# Reading the interface between a minibinder and ThiS

The target is the sulfur carrier protein ThiS from Bacillales: MQLKINGETREVAARTLSELIHQFGLNERLVVAEVDGEIIDRSEWEEARLTEGMCIELVQFVGGG

The starting design is an 87-residue minibinder: SLAKRLYKQAAKNLVRLNALVFKKEVSKKDLKEIKMHADRIRATIIKSGDVERNPNIINYLASLKKREPVRKSPEVAEAIQRVVDLQ

The site on ThiS spans strands and loops, with hydrophobic Ile39, Val59 and Phe61 alongside acidic Glu34, Asp41 and Glu57. The binder lays helix 1 across this surface, while helix 3 gathers around the target's Phe61.

All structures and binding effects here come from a computer model, not from experiments. Each candidate adds mutations to the parent, the best design so far, and is compared with it.

## Helix 1 and the target's Ile39

What does Tyr7Asp/Ala11Thr/Lys12Leu/Asn18Lys do to the starting design?

Prediction: The candidate is a much poorer predicted binder. In the parent, Ala11 and Lys12 rest against the target's Ile39, and Lys12 hydrogen-bonds to the target backbone at Gly37. Leucine's side chain cannot donate such a bond, which may contribute, but the candidate has no reliable pose to inspect.

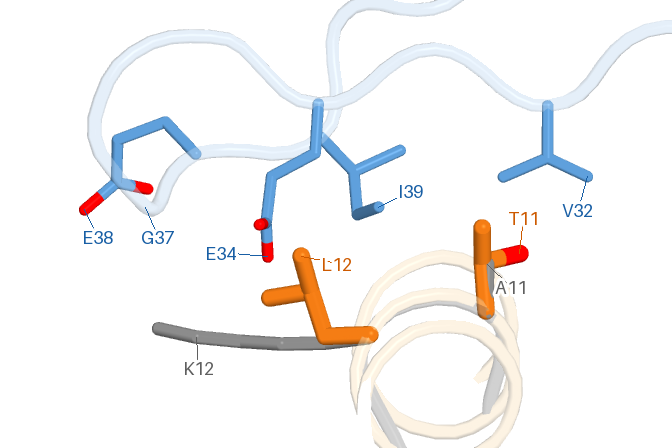
Lys12Leu and Ala11Thr on the parent's pose (old side chains gray, new orange), with target Glu34, Gly37 and Ile39 in blue. Only one of the repeated predictions is pictured each time, with dashes for its possible hydrogen bonds; the text follows the consensus of the predictions, so the two can differ.

How does Lys4Glu/Ala11Tyr/Val15Thr/Tyr60Arg fare?

Prediction: These mutations are predicted to be very damaging, leaving the binder's placement uncertain. The parent's Lys4 lies against target Asp41, which glutamate could repel. On helix 3, Tyr60 covers target Val59 and Phe61, a greasy surface that probably suits a ring better than charged arginine.

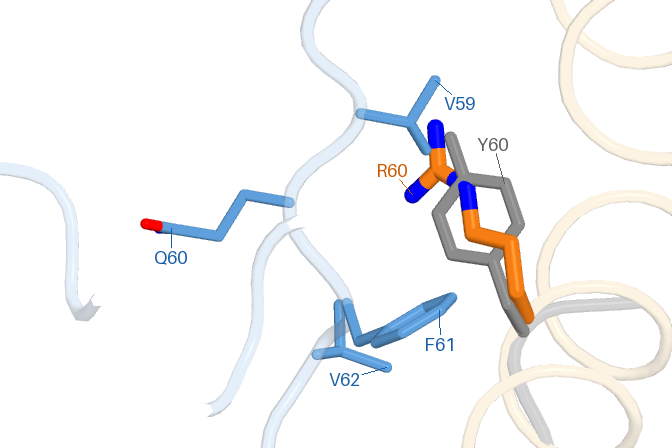
Tyr60Arg on the parent's pose, beside target Val59 and Phe61.

## Helix 3 and the target's Phe61 loop

What follows from Lys32Ala/Asn54Phe/Asn56His/Ser63Tyr?

Prediction: This is a much better predicted binder, and it becomes the parent. His56 keeps asparagine's contact with target Phe61 and adds target Leu30, while Tyr63 settles against target Val62, which serine only grazes. Binder positions 32 and 54 make no lasting contact, and Lys8 loses its salt bridge to target Glu44. Broader hydrophobic coverage plausibly explains the gain, though no single mutation can be credited.

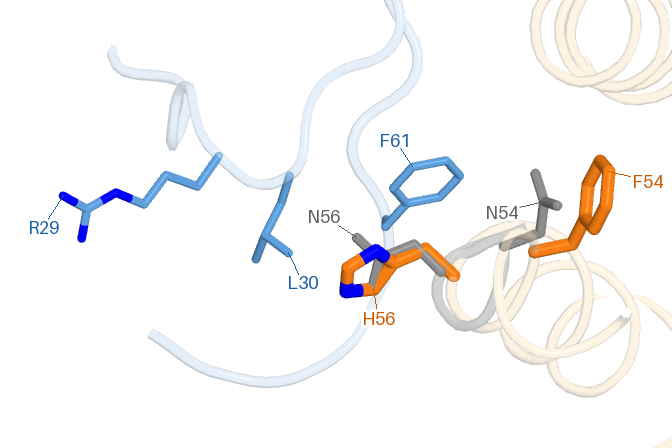
Asn56His and Asn54Phe, with target Arg29, Leu30 and Phe61.

## The helices against the target's strands

With those mutations in place, what about Val15Pro/Asn18Asp/Asn59Asp/Tyr63Arg?

Prediction: The set is predicted to be severely damaging, and no dependable pose emerges. The parent's Val15 sits against target Glu34 and Glu57, and its Asn18 against target Val59. Proline may distort helix 1, while Asp18 would bring negative charge near an acidic patch.

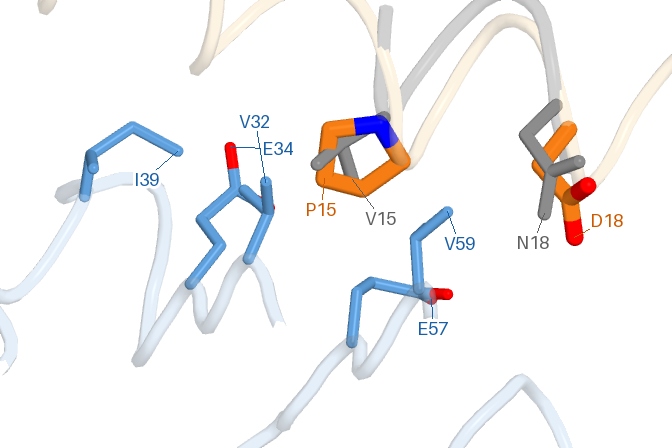
Val15Pro and Asn18Asp on the parent's pose, facing target Glu34, Glu57 and Val59.

How do the smaller side chains of Tyr7His/Lys12Ser/Val15Ala/Asn18Ser perform?

Prediction: They make a far poorer predicted binder, which the model cannot place with confidence. The parent's Lys12, Val15 and Asn18 reach target Ile39, Glu57 and Val59, respectively, so shortening all three probably leaves gaps along helix 1.

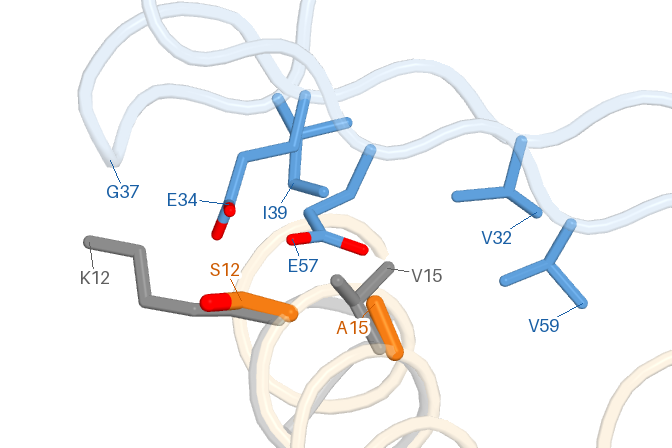
Lys12Ser and Val15Ala on the parent's pose, near target Gly37, Ile39 and Glu57.

What happens with Lys8Arg/Leu14Arg/Val15Leu/His56Ile?

Prediction: This combination is predicted to be highly damaging. The parent's Leu14 and His56 meet target Phe61 from different helices. Arginine at 14 would put charge into that hydrophobic contact, a reasonable suspect, although no trustworthy pose confirms it.

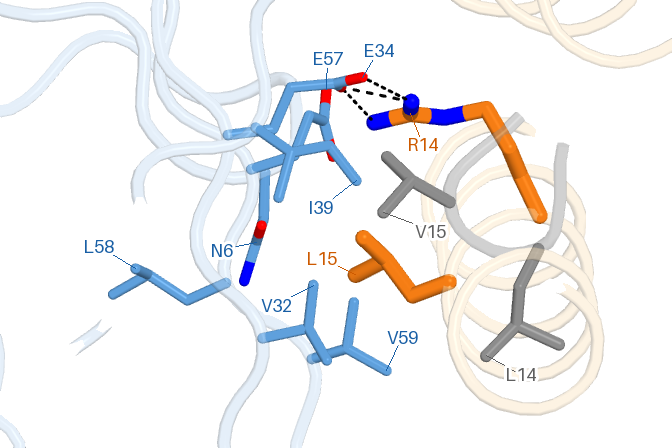
Val15Leu and Leu14Arg, with target Val32, Glu34, Glu57 and Val59.

Where does Tyr7Lys/Ala11Asp/Lys12Pro/Ile57Val lead?

Prediction: It gives a much poorer predicted binder with no settled pose. Aspartate would press a charge against target Ile39, where Ala11 fits, and proline removes the Lys12 side chain and may bend the helix. Trimming the binder's Ile57 could also loosen its contact with target Phe61.

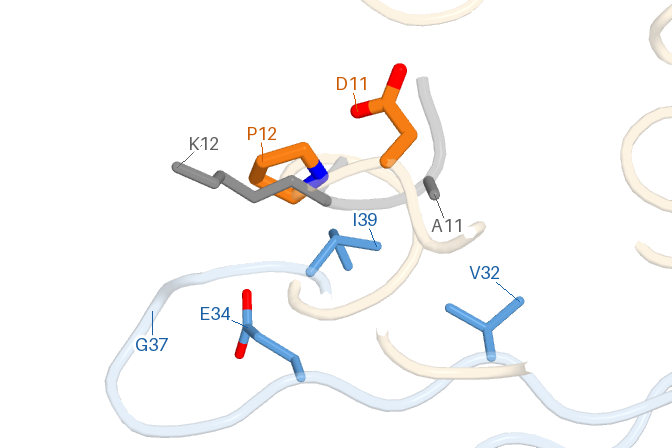
Lys12Pro and Ala11Asp on the parent's pose, beside target Gly37 and Ile39.

## In and around helix 1

Does Leu17Ile/Ser73Asp make a difference?

Prediction: The pair is predicted to be advantageous and is carried forward. Neither position 17 in helix 1 nor position 73 in a loop touches the target consistently, before or after, so their contacts do not explain the gain.

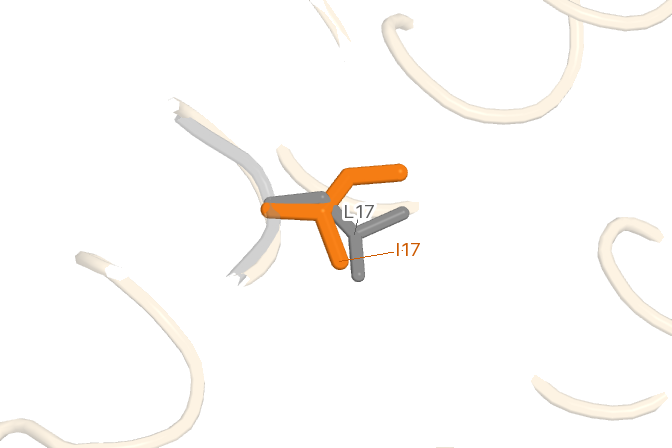
Leu17Ile, with no target residue close enough to draw.

How does this new parent respond to Lys4Arg/Lys8Glu/Asn18Ser/His56Arg?

Prediction: The result is a far poorer predicted binder, of uncertain orientation. Arginine could in principle preserve Lys4's salt bridge to target Asp41. Likelier costs are reversing the charge of Lys8, which leans on Ile39 in an acidic target loop, and replacing the His56 ring against target Phe61.

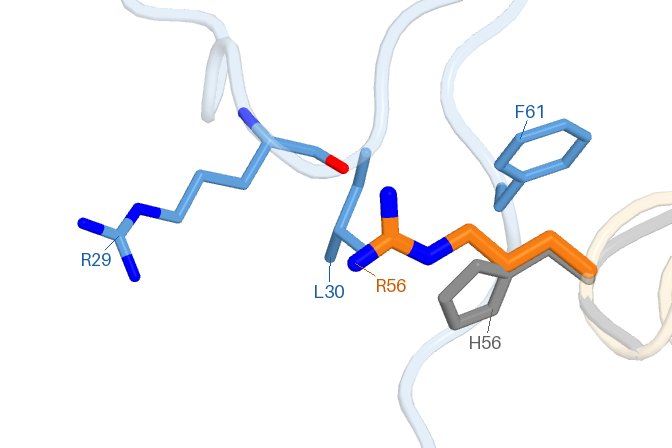
His56Arg on the parent's pose, near target Arg29, Leu30 and Phe61.

What is the effect of Lys4Thr/Lys8Met/Val15Glu/Asn18His?

Prediction: It is predicted to be strongly damaging, with no convincing complex. Thr4 cannot form lysine's salt bridge to target Asp41, and Glu15 would face target Glu34 and Glu57 in place of neutral valine. Charge repulsion is a plausible cause.

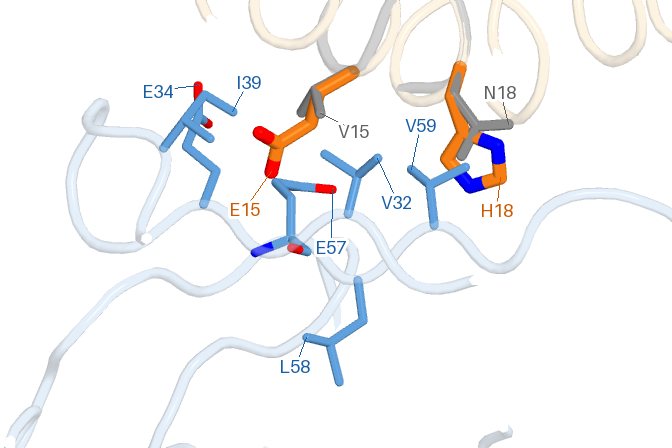
Val15Glu and Asn18His on the parent's pose, opposite target Glu34, Glu57 and Val59.

## The target's Phe61 and Ile39 patches

What does His56Leu/Tyr63Ser do on helix 3?

Prediction: It yields a much poorer predicted binder. Leu56 touches target Leu30 and Phe61, whereas this parent's His56 touches only Phe61, but Ser63 gives up tyrosine's contact with target Val62. That suggests the tyrosine matters, though histidine may also offer something leucine lacks.

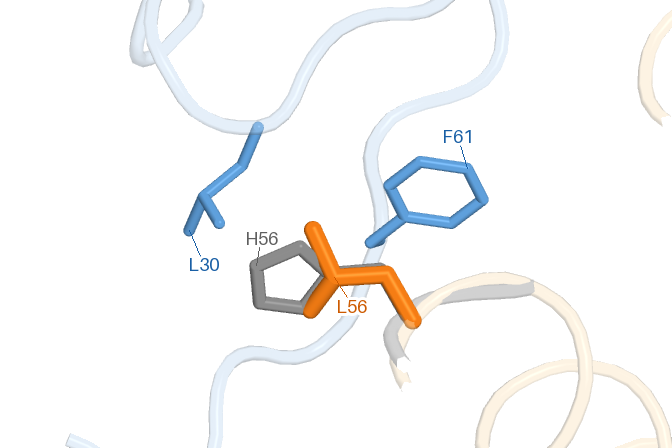
His56Leu beside target Leu30 and Phe61.

How about Ala11Leu/Arg16Met/His56Ser/Tyr63Leu?

Prediction: These mutations are predicted to be very damaging, and the binder docks differently. Position 11 moves from target Ile39 to Val59, and position 16 trades its salt bridge with target Glu34 for contact with Phe61. Ser56 now hydrogen-bonds to the backbone of target Ile39, and Leu63 meets target Asp41. The new contacts apparently fail to compensate for the old.

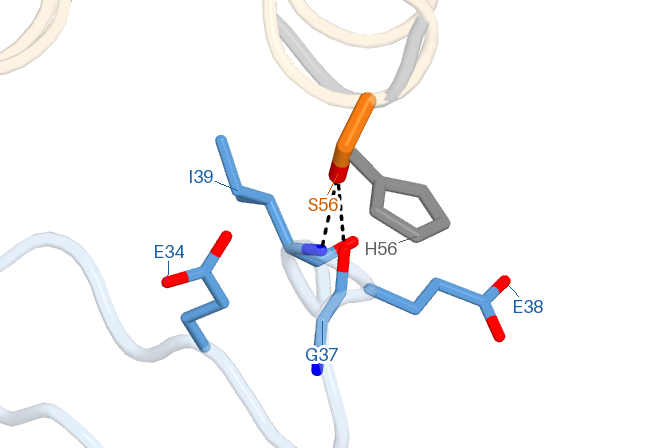
His56Ser, with the parent overlaid on the candidate's pose, near target Glu38 and Ile39.

What comes of Asn59Asp/Tyr60Trp?

Prediction: The candidate is a far poorer predicted binder, lacking a reliable pose. The parent's Tyr60 spans target Val59, Phe61 and Val62, while Asn59 only brushes the last of these. Tryptophan may be too bulky here, but its effect cannot be separated from that of the added charge.

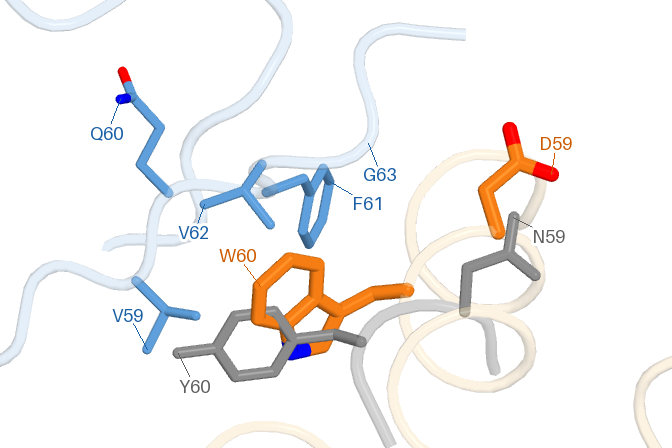
Tyr60Trp and Asn59Asp, with target Val59, Phe61 and Val62.

How does Lys8Arg/Ala11Phe compare with the parent?

Prediction: The pair is predicted to be severely damaging, and the docking is unresolved. Both original residues lie against target Ile39. Since arginine keeps the charge, crowding by phenylalanine in alanine's small space seems the likelier explanation.

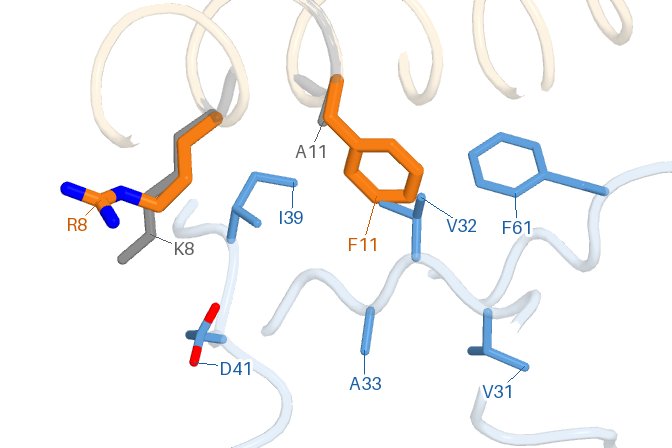
Ala11Phe and Lys8Arg on the parent's pose, near target Val32, Ile39 and Asp41.

And Lys12Tyr/Tyr60Val?

Prediction: This is a much poorer predicted binder, with no clear placement. In this parent, Lys12 forms a salt bridge to target Glu38 as well as its hydrogen bond to Gly37. Tyrosine lacks that charge, and valine probably covers less of the target's Phe61 patch than Tyr60 does.

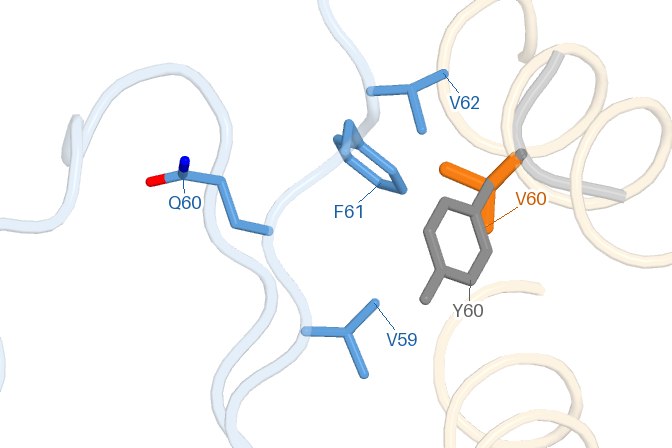
Tyr60Val on the parent's pose, facing target Val59, Phe61 and Val62.

What results from Lys47Glu/His56Leu/Tyr63Ser/Lys65Met?

Prediction: The set is predicted to be damaging. Leu56 again touches target Leu30 and Phe61, Ser63 only skims target Val62, and Lys4 no longer rests against target Asp41. The loss is smaller than with His56Leu/Tyr63Ser alone, but binder positions 47 and 65 have no persistent target contacts to explain why.

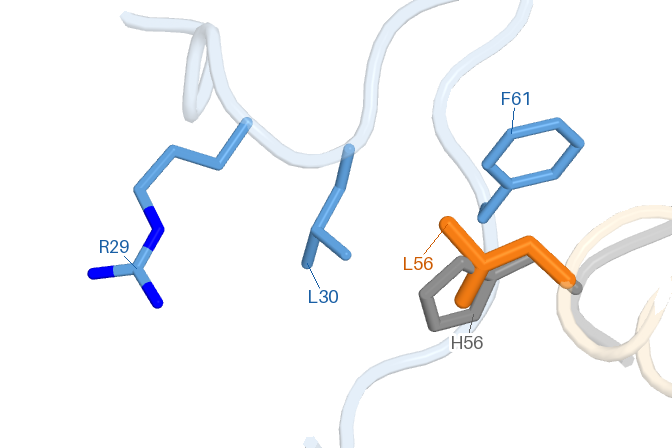
His56Leu, with target Arg29, Leu30 and Phe61.

## The whole interface

The best design carries Leu17Ile/Lys32Ala/Asn54Phe/Asn56His/Ser63Tyr/Ser73Asp and is a much better predicted binder than the start: SLAKRLYKQAAKNLVRINALVFKKEVSKKDLAEIKMHADRIRATIIKSGDVERFPHIINYLAYLKKREPVRKDPEVAEAIQRVVDLQ

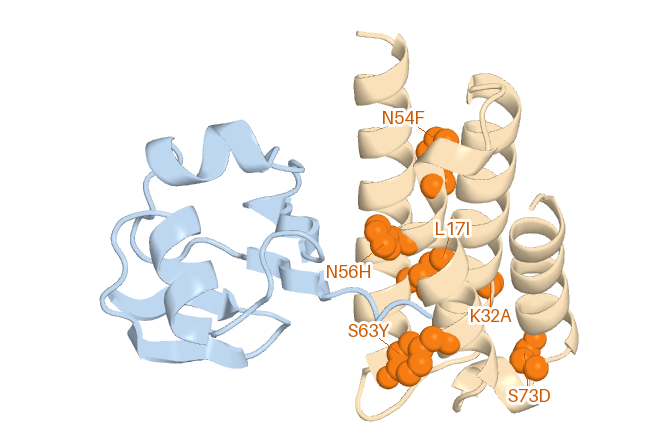
The final complex, with the target pale blue, the binder pale orange and mutated side chains as orange spheres.

On helix 1, the predictions favor positive charges facing the target's acids: binder Lys4, Lys12 and Arg16 pair with target Asp41, Glu38 and Glu34, respectively. They also favor small Ala11 and long Lys8 against target Ile39, hydrophobic Leu14 against target Phe61, and uncharged Val15 and Asn18 over the strands.

On helix 3, they favor rings and hydrophobic side chains, with His56, Ile57, Tyr60 and Tyr63 together covering target Val59, Phe61 and Val62.

Because the mutations come in groups, these individual preferences remain inferences. With that caution, the predictions argue against acids or prolines on helix 1's contact face, bulk at binder position 11, new charges against the target's Phe61, and replacing either Tyr60 or Tyr63.